Editing a nanobody against structural protein 3 of Pseudomonas phage PAJU2

The target, structural protein 3: AKNNVVKAQGTDLYFIDPDTHVVMNAGCITSLSGIDTSIDQIETTCLNETARSYVAGLATPGTATFSINTNPQDPVHIRLLELKNAGVSLDWAVGWSDGTSAPTAVLDSSGEYDFDVPADRSWLLFEGYMNSFSFEFAQNAVVTSSIGIQVSGEPVLIPKSTS

The starting nanobody: QVQLVESGGALVQPGGSLRLSCAASGFISSITAMRWYRQAPGKEREWVAAIKIYKSRTTYEDSVKGRFTISRDDARNTVYLQMNSLKPEDTAVYYCAARDALRDSRYYSEEQRLHWGQGTQVTVSS

Backbone model:
């Protein structure tokens, strides 16, 4: 049977450094989740009803989480911590495992840098600031960090081109 | 094909207000920003405002800050430009543009990857 699923292994996470405008790869990511926006429910159930009813309310951005094996000799990991401590909102791009190409950052006429993404890979783009960056020291384990990102705006899914 | 249709251009008096609309249709999955540009007679087209879809951020050209507001309809592919405190120098054809994030080797610049509407005329005179 034909299988069109995309594996999580081979996923890359990129960000644009807000000072140098260089696209950086976050490196060895062991997990990535929570890139989402939800819509609150406003209950409208009447007492004479036997089922709950709702209308759409406010959009609530999610909290994304990713994990790394933390390496203090990796300049990208140090830069991530600096940017977390500065509270800077970053542009993030998730490259799916259906390709290996990296994105680029392009200056536009509005004076802002944005991602350009290759068509040979699927992408999930979002904005957010890191709001947590933990360190875990456990026996018989490498040092790991769990990094939380408060997502803002609407994440955008760009499918790989079929041509 | 992405298609953009502007509407709402009109003649207004100085100090007046106007709201422009830009409706997007077609294959919009790779569109990450909507922008407004304007072109006054005898001048080059200039950027006015942008709203970035995956960023919760709007940006404005300096001469319109505080007077113009770009916004987007949550459930629709429509972008608005609310123009307040209009001045004669705001007279121009206003164009909506959609930024396509897909990198295509046939394009040489960011502006060549934009999808453009046909424009709507705004005239500010007494």
């Amino acid at each position: 049977a034909k299988n069109n699923v995309v594996k999580a292994q081979g996923t890359d996470l990129y960000f644009i450094d807000p000072d140098t405008h260089v696209v950086m790869n976050a490196g060895c990511i062991t997990s990535l989740s929570g890139i989402d926006t939800s819509i609150d429910q406003i209950e409208t159930t009447c007492l004479n009803e036997t089922a709950r009813s709702y209308v759409a309310g406010l959009a609530t951005p999610g909290t994304a989480t990713f994990s790394i094996n933390t390496n203090p000799q990796d300049p990208v990991h140090i830069r991530l911590l600096e940017l977390k401590n500065a509270g800077v909102s970053l542009d993030w791009a998730v490259g799916w495992s259906d390709g290996t190409s990296a994105p680029t950052a392009v200056l536009d006429s509005s004076g802002e840098y944005d991602f350009d993404v290759p068509a040979d890979r699927s992408w999930l783009l979002f904005e957010g600031y890191m709001n947590s960056f933990s360190f875990e020291f456990a026996q018989n384990a490498v040092v790991t960090s769990s990094i939380g990102i408060q997502v803002s705006g609407e994440p955008v899914l760009i499918p790989k081109s079929t041509s | 094909q992405v298609q953009l249709v502007e509407s709402g251009g009109a003649l207004v008096q100085p100090g007046g207000s106007l709201r422009l609309s830009c409706a997007a249709s077609g294959f919009i999955s790779s569109i990450t920003a909507m922008r407004w540009y304007r072109q006054a007679p005898g001048k080059e087209r200039e950027w006015v405002a942008a709203i970035k879809i995956y960023k919760s951020r709007t940006t404005y050209e300096d001469s319109v800050k505080g007077r113009f507001t770009i916004s987007r309809d949550d459930a629709r592919n429509t972008v608005y430009l609310q123009m307040n405190s209009l001045k004669p120098e705001d007279t121009a054809v206003y164009y909506c543009a959609a930024r396509d994030a897909l990198r295509d080797s046939r394009y040489y610049s960011e502006e060549q990857r934009l999808h453009w509407g046909q424009g709507t005329q705004v005239t500010v005179s007494s």

The site spans strands and loops of the target. It has an acidic stretch, including Asp108, Glu112, Asp114 and Asp116, and a hydrophobic patch of Leu125, Phe126 and Val156. Residues are numbered sequentially along each chain, without an antibody numbering scheme. All structures and binding effects here are computed, and it would take experiments to confirm them.

1. The first variant puts glycine in place of both Ser30 and Ser56, which graze the target's Ile158 and Gly153, respectively. The predicted effect on binding is neutral. The glycines keep the same faint contacts, suggesting that neither serine side chain contributes much here. The starting design is kept.

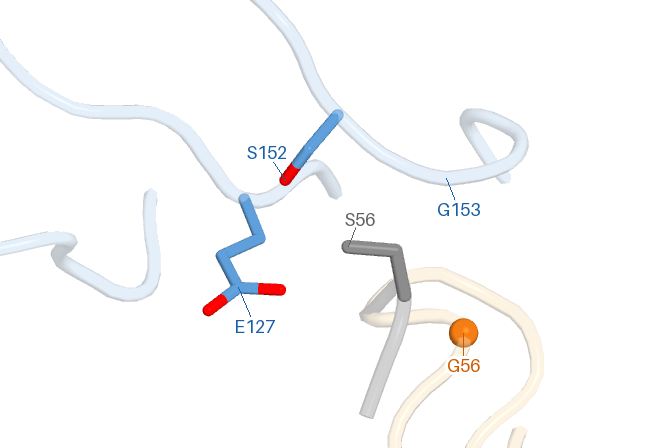
Glycine in place of Ser56 near target Glu127, Ser152 and Gly153, with the old side chain gray, the new residue orange and target residues blue. Here and below, any dashes link polar atoms that lie close in one sampled model; the text goes by what most predictions agree on, which may be fewer bonds.

2. Glutamine goes in place of Arg57, which forms a salt bridge with target Glu112, and threonine in place of Arg103, which touches target Ala102, Thr104, Val117 and Pro118. Modelled affinity is on a par with the start, so neither edit is kept. The salt bridge disappears, but Thr103 preserves the backbone hydrogen bond to Val117, which may soften the loss of the long side chain.

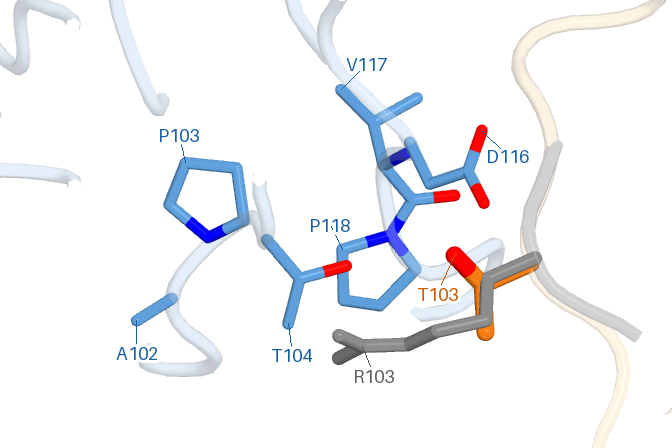
Threonine in place of Arg103, with target Ala102, Thr104, Val117 and Pro118.

3. Phenylalanine goes in place of Lys52, which pairs with target Glu112 and Asp114, and arginine in place of Leu102, which rests on target Ala119 and Ile158. The binder is expected to bind more tightly, and becomes the best design so far. Phe52 lies against the same acids, and the binder's Tyr54 and Arg57 now pack against them too. Arg102 keeps Ala119 and hydrogen-bonds to the backbone of target Pro159. Closer packing may outweigh the lost salt bridges, though either edit could be responsible.

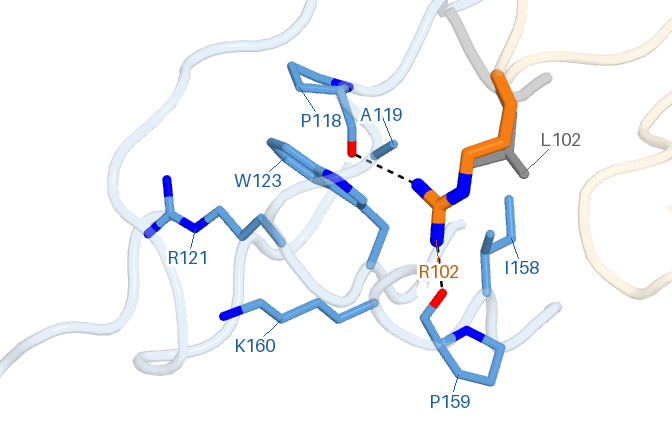
Arginine in place of Leu102, with target Ala119, Ile158 and Pro159.

4. This variant has lysine in place of Phe52, glycine in place of Ser56, threonine in place of Ser105 and lysine in place of Gln112. On the target, Phe52 covers Glu112 and Asp114, Ser56 now bonds to Glu127, Ser105 meets Val106 and Asp116, and Gln112 has no lasting partner. The prediction is impaired binding. Lys52 pairs with target Asp91 and Asp114, while the binder's Lys55 loses Asp91, so the lysines may be competing. Positions 56 and 105 also lose contact.

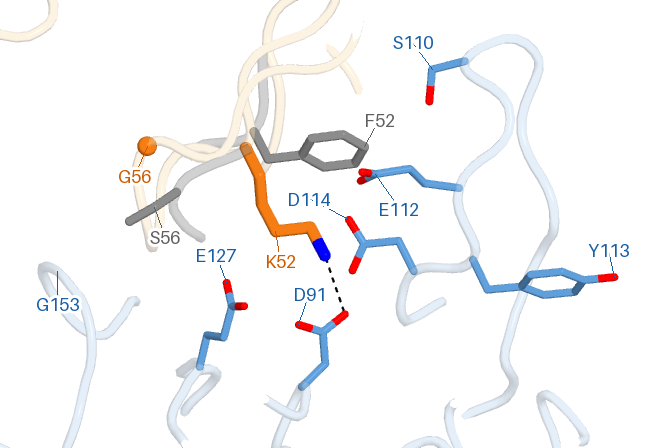
Lysine in place of Phe52 and glycine in place of Ser56, with target Asp91, Glu112, Asp114 and Glu127.

5. Glutamate goes in place of Tyr54, isoleucine in place of Ala101 and methionine in place of Arg102. Tyr54 covers the hydrophobic patch and target Asp91 and Asp114, Ala101 pairs with the backbone of target Val117, and Arg102 touches Ala119 and Pro159. The computed effect on binding is strongly negative. No reliable docking arrangement emerges, so new contacts cannot be read. Putting a negative charge beside the aspartates is one plausible cause.

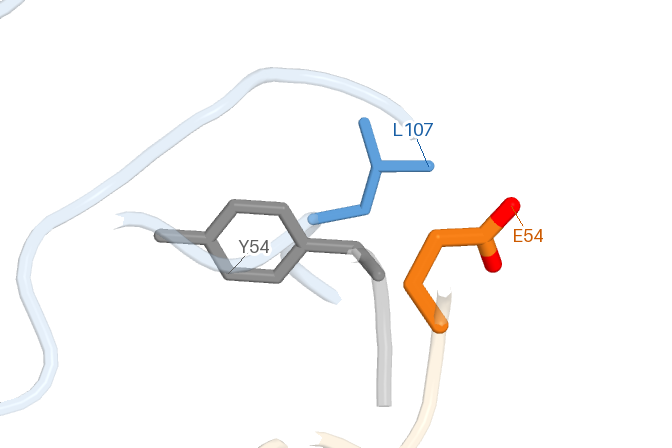
Glutamate in place of Tyr54, with the old binder overlaid on the new pose and target Leu107 drawn.

6. Lysine in place of Phe52 and glycine in place of Ser56 now come as a pair, changing residues that touch target Glu112, Asp114 and Glu127. The binder shows a large predicted loss in affinity. Lys52 forms salt bridges with target Asp91, Glu112 and Asp114, yet the binder's Tyr54 lets go of Asp114. Since Gly56 is tolerated in the first variant, Lys52 is the likelier cause. Charges pay a price for shedding water, which salt bridges do not always repay.

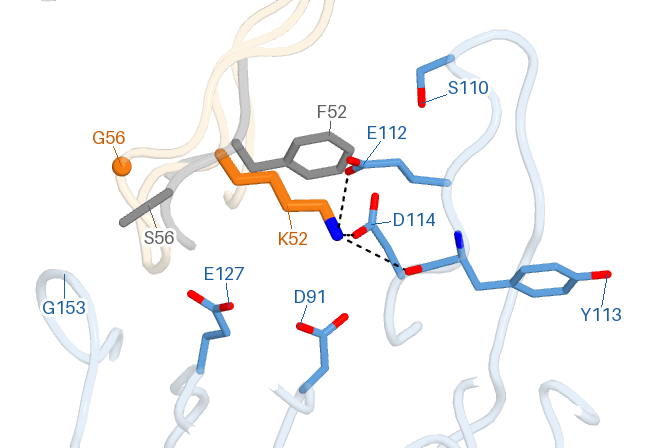
Lysine in place of Phe52 and glycine in place of Ser56, with target Asp91, Glu112, Tyr113 and Asp114.

7. Phenylalanine goes in place of Ser29, arginine in place of Tyr54 and lysine in place of Arg99. Ser29 skims target residues 156 to 159, Tyr54 sits on the hydrophobic patch, and Arg99 pairs with target Asp114 and Asp116. The binder is expected to bind far less tightly. Phe29 reaches target Pro159 and residues 49 to 52, and Lys99 keeps the salt bridges. Arg54 pairs with Asp114 but gives up target Asp91 and Val156, suggesting that charge cannot replace the ring's fit.

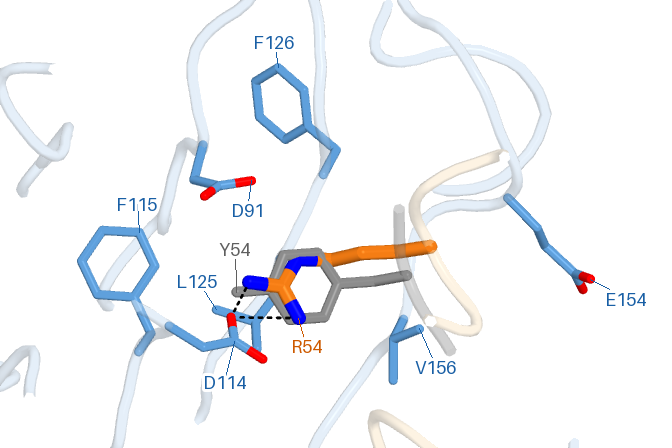
Arginine in place of Tyr54, with target Asp114, Leu125, Phe126 and Val156.

8. Next come glutamine in place of Arg35, glutamate in place of Phe52 and histidine in place of Lys55. Arg35 pairs with target Asp108, while Phe52 and Lys55 meet the acids around target Asp114. Modelling gives severely impaired binding, with no dependable placement on the target. Removing positive charges and adding a negative one probably suits this acidic surface poorly.

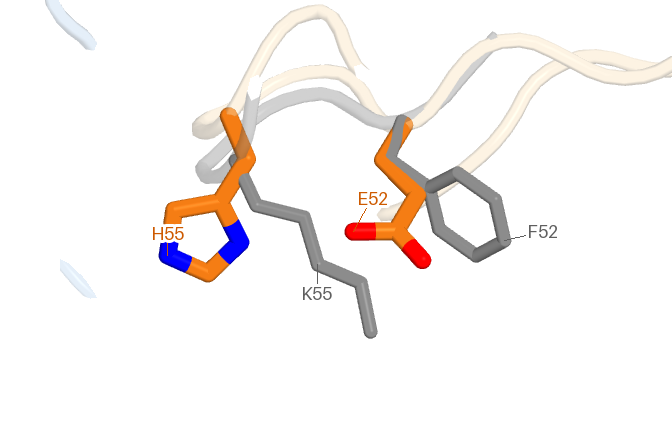
Histidine in place of Lys55 and glutamate in place of Phe52, with the old binder overlaid on the new pose.

9. Lysine goes in place of Phe52, leucine in place of Arg102 and threonine in place of the binder's Ser109. Phe52 touches target Glu112 and Asp114, Arg102 touches Ala119 and Pro159, and Ser109 has no stable partner. The predicted effect is strongly negative. Leu102 regains target Ile158 and Lys52 its salt bridges, but the binder's Tyr54 again loses Asp114. This is nearly the starting sequence, which supports the value of the Phe52 and Arg102 pair.

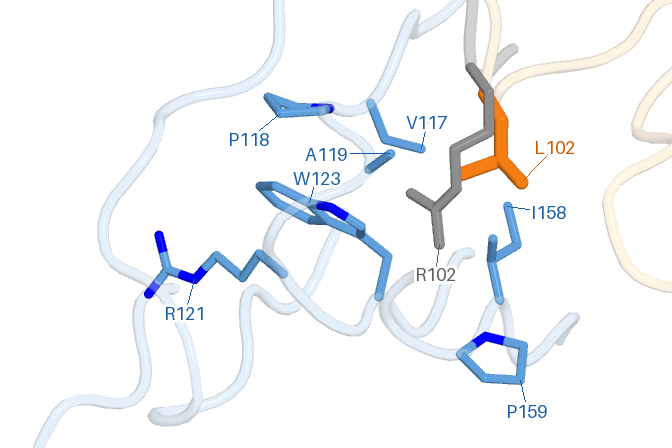
Leucine in place of Arg102, with target Ala119, Ile158 and Pro159.

10. Tyrosine goes in place of Ser29, aspartate in place of Ser105 and serine in place of Tyr107. Ser29 brushes the target around Pro159, Ser105 touches target Val106 and Asp116, and Tyr107 makes no lasting contact. The variant shows a slight gain in predicted affinity and becomes the best design so far. Tyr29 rests on Pro159 and Asp105 disengages, while the binder's Arg103 gains backbone bonds to target Val117 and Ala119. The benefit may come from the new packing or from a resettled CDR3, the third binding loop.

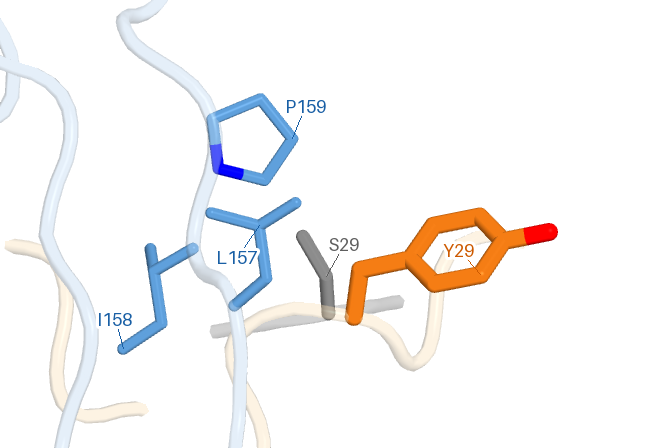
Tyrosine in place of Ser29, with target Leu157, Ile158 and Pro159.

11. This variant has threonine in place of Asp104, glycine in place of Gln112 and histidine in place of Arg113. Only Arg113 holds the target steadily, through a salt bridge to Asp116. The binder is expected to bind less tightly, though with some doubt. His113 hydrogen-bonds to Asp116 and lies against it, while the other new residues stay clear. The binder's Arg99 also loses its salt bridge to Asp116, but the contacts give no firm explanation.

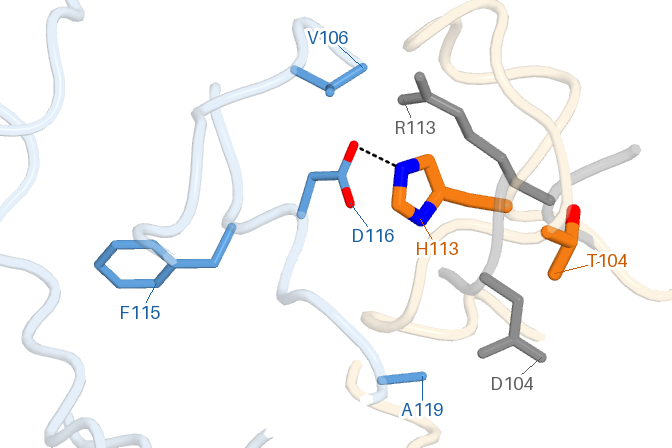
Histidine in place of Arg113 and threonine in place of Asp104, with target Val106, Asp116 and Ala119.

12. Threonine in place of Asp104 and histidine in place of Arg113 return, now with serine in place of Ala33 and threonine in place of the binder's Ser109. Again only Arg113 has a firm partner, target Asp116. The prediction is improved binding, making this the best design so far. His113 hydrogen-bonds to Asp116, Thr104 grazes target Ala119, and the binder's Thr32 gains a bond to target Asp114. Ser33 and Thr109 make no lasting contact, so the difference from the previous variant may lie in loop shape, or in keeping Gln112 over a flexible glycine.

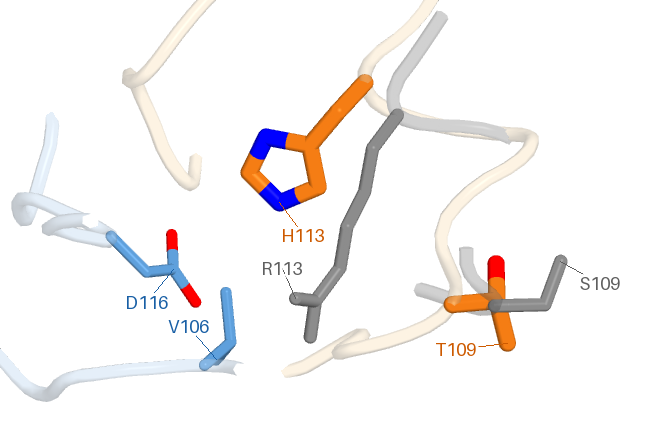
Histidine in place of Arg113 and threonine in place of Ser109, with target Val106 and Asp116.

13. Tryptophan goes in place of Ser30, lysine in place of Phe52, threonine in place of Ile53 and leucine in place of Lys55. On the target, Ser30 touches Ile158, Ile53 touches Val156, and Phe52 and Lys55 meet the acids around Asp114. Computed affinity falls sharply. Trp30 covers Ile158 and Pro159, and Lys52 pairs with Asp91 and Asp114, but Thr53 hardly reaches Val156 and Leu55 loses contact. Lysine at 52 seems no substitute for lysine at 55.

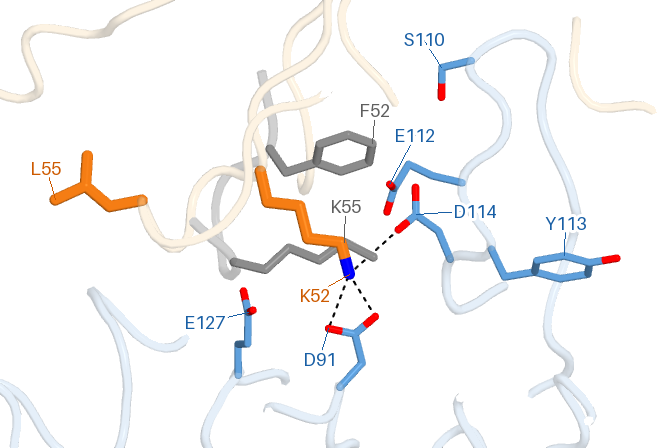
Lysine in place of Phe52 and leucine in place of Lys55, with target Asp91, Asp114 and Glu127.

14. The edits are methionine in place of Ile28, serine in place of Tyr29, lysine in place of Phe52 and aspartate in place of the binder's Thr104. Phe52 lies on target Glu112 and Asp114, while the others now touch the target faintly at most. The predicted effect is strongly negative. Lys52 again forms salt bridges, but the binder's Ile53, Tyr54 and Lys55 each lose some packing, which points to a disturbed CDR2, the second binding loop.

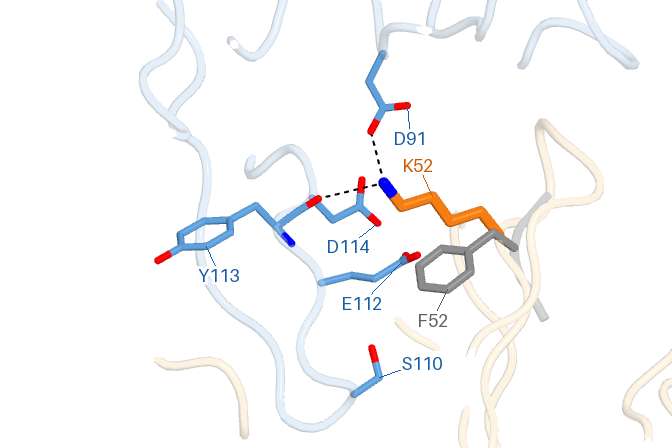
Lysine in place of Phe52, with target Asp91, Glu112 and Asp114.

15. Methionine goes in place of Tyr54, phenylalanine in place of Lys55, asparagine in place of Arg57 and tryptophan in place of Arg103. The old residues span the hydrophobic patch and form salt bridges with target Asp91, Glu112, Asp114, Asp116 and Glu127. The binder is expected to bind far less tightly, and its position becomes too uncertain to assign contacts. Losing so much charge along with the tyrosine ring is a likely reason.

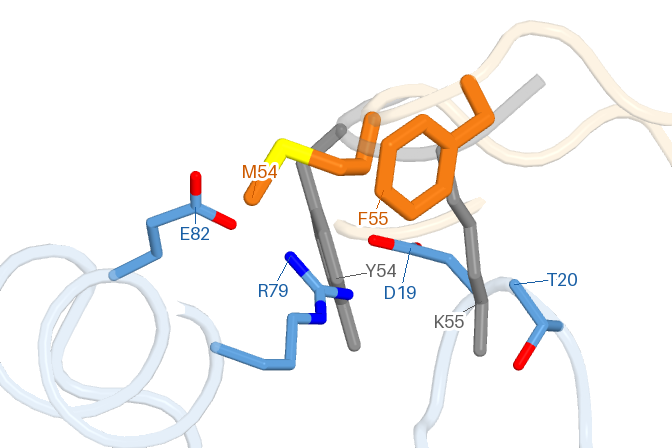
Methionine in place of Tyr54 and phenylalanine in place of Lys55, with the old binder overlaid on the new pose near target Asp19, Thr20, Arg79 and Glu82.

16. Tryptophan goes in place of Ser30, which rests on target Ile158, and glutamate in place of Arg35, which pairs with target Asp108. Modelling gives greatly impaired binding. Trp30 adds contact with target Pro159, while Glu35 only skims target Ser109 and Ser110. Charge reversal near Asp108 is the natural suspect, although the bulky tryptophan may contribute.

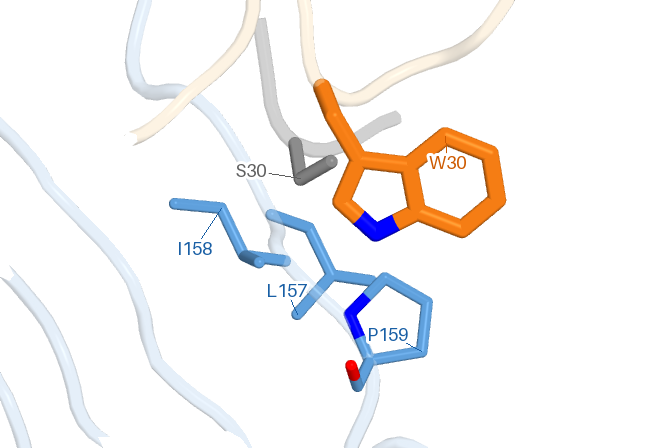
Tryptophan in place of Ser30, with target Leu157, Ile158 and Pro159.

17. This variant has threonine in place of Ala50, arginine in place of Tyr54, asparagine in place of Lys55 and phenylalanine in place of the binder's Thr104. Ala50 and Thr104 graze target Ser110 and Ala119, while Tyr54 and Lys55 both engage target Asp91 and Asp114. The computed effect is strongly negative. Arg54 pairs with those acids and still covers the hydrophobic patch, Asn55 bonds to target Glu127, and Phe104 rests on Ala119. These contacts apparently cannot make up for the tyrosine and lysine.

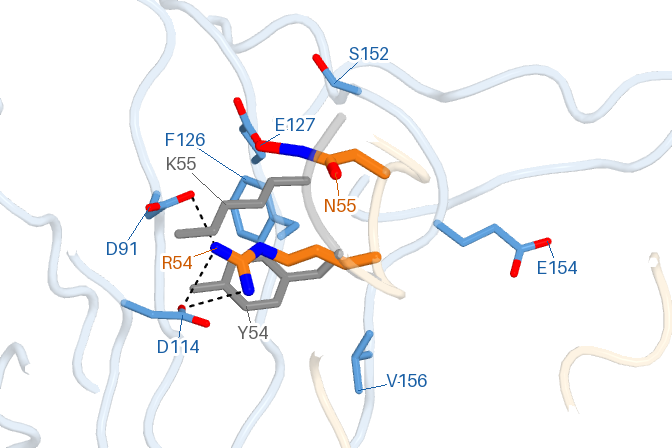
Arginine in place of Tyr54 and asparagine in place of Lys55, with target Asp91, Asp114, Phe126 and Glu127.

18. Phenylalanine goes in place of Tyr54, lysine in place of Ser56 and histidine in place of Arg103. On the target, Tyr54 hydrogen-bonds to Asp114, Ser56 bonds to Glu127, and Arg103 holds Thr104 and Asp116. The binder shows a large predicted loss in affinity. Phe54 keeps the hydrophobic patch but loses Asp114, Lys56 adds target Ser152 and Gly153, and His103 keeps its backbone pairing without the salt bridge. Since an earlier design tolerates losing Arg103, the missing tyrosine hydroxyl may matter, though no variant isolates it.

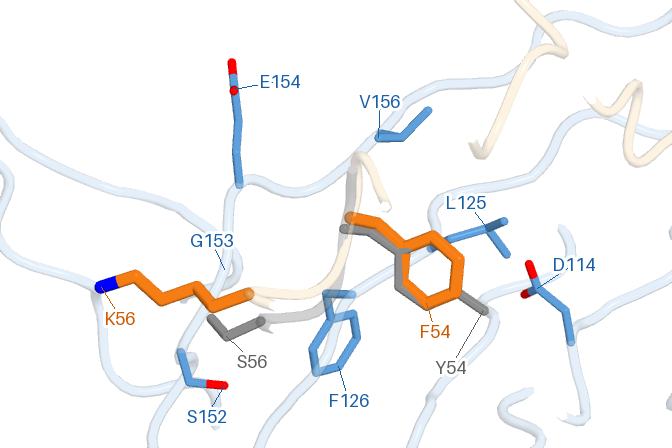
Phenylalanine in place of Tyr54 and lysine in place of Ser56, with target Asp114, Leu125, Phe126 and Ser152.

The best design overall is variant 12: QVQLVESGGALVQPGGSLRLSCAASGFIYSITSMRWYRQAPGKEREWVAAIFIYKSRTTYEDSVKGRFTISRDDARNTVYLQMNSLKPEDTAVYYCAARDARRTDRSYTEEQHLHWGQGTQVTVSS

It carries Phe52 and Arg102 from variant 3, Tyr29, Asp105 and Ser107 from variant 10, and its own Ser33, Thr104, Thr109 and His113. It is predicted to bind far better than the start, with a confidently modelled interface.

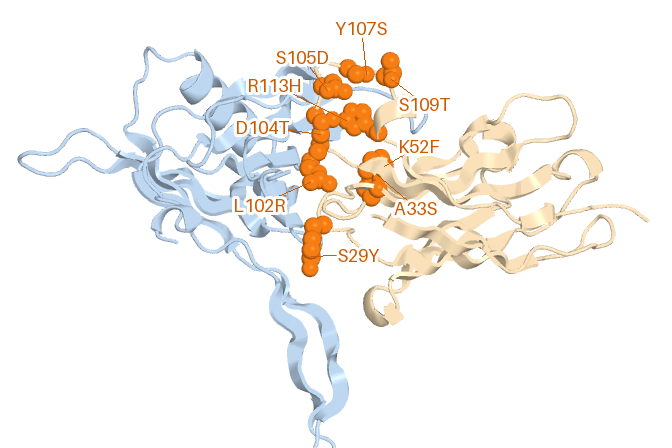
The final complex, with the target pale blue, the binder pale orange and side chains that differ from the start as orange spheres.

For this target, the predictions favor aromatic packing in CDR2 surrounded by positive charge. Phe52 lies against target Glu112 and Asp114, Ile53 meets target Val156, and Tyr54 covers the hydrophobic patch while hydrogen-bonding to Asp114. Positive side chains suit binder position 55, facing target Asp91 and Asp114, and position 35, facing target Asp108. In CDR3, Arg99 adds salt bridges, positions 101 and 103 pair with the target's backbone at Val117, and histidine at 113 offers a hydrogen bond to target Asp116.

The predictions argue against lysine at binder position 52, despite its salt bridges, against replacing Tyr54 or Lys55, and against acidic side chains at 35, 52 or 54. Because the edits come in groups, these preferences are inferences from recurring patterns.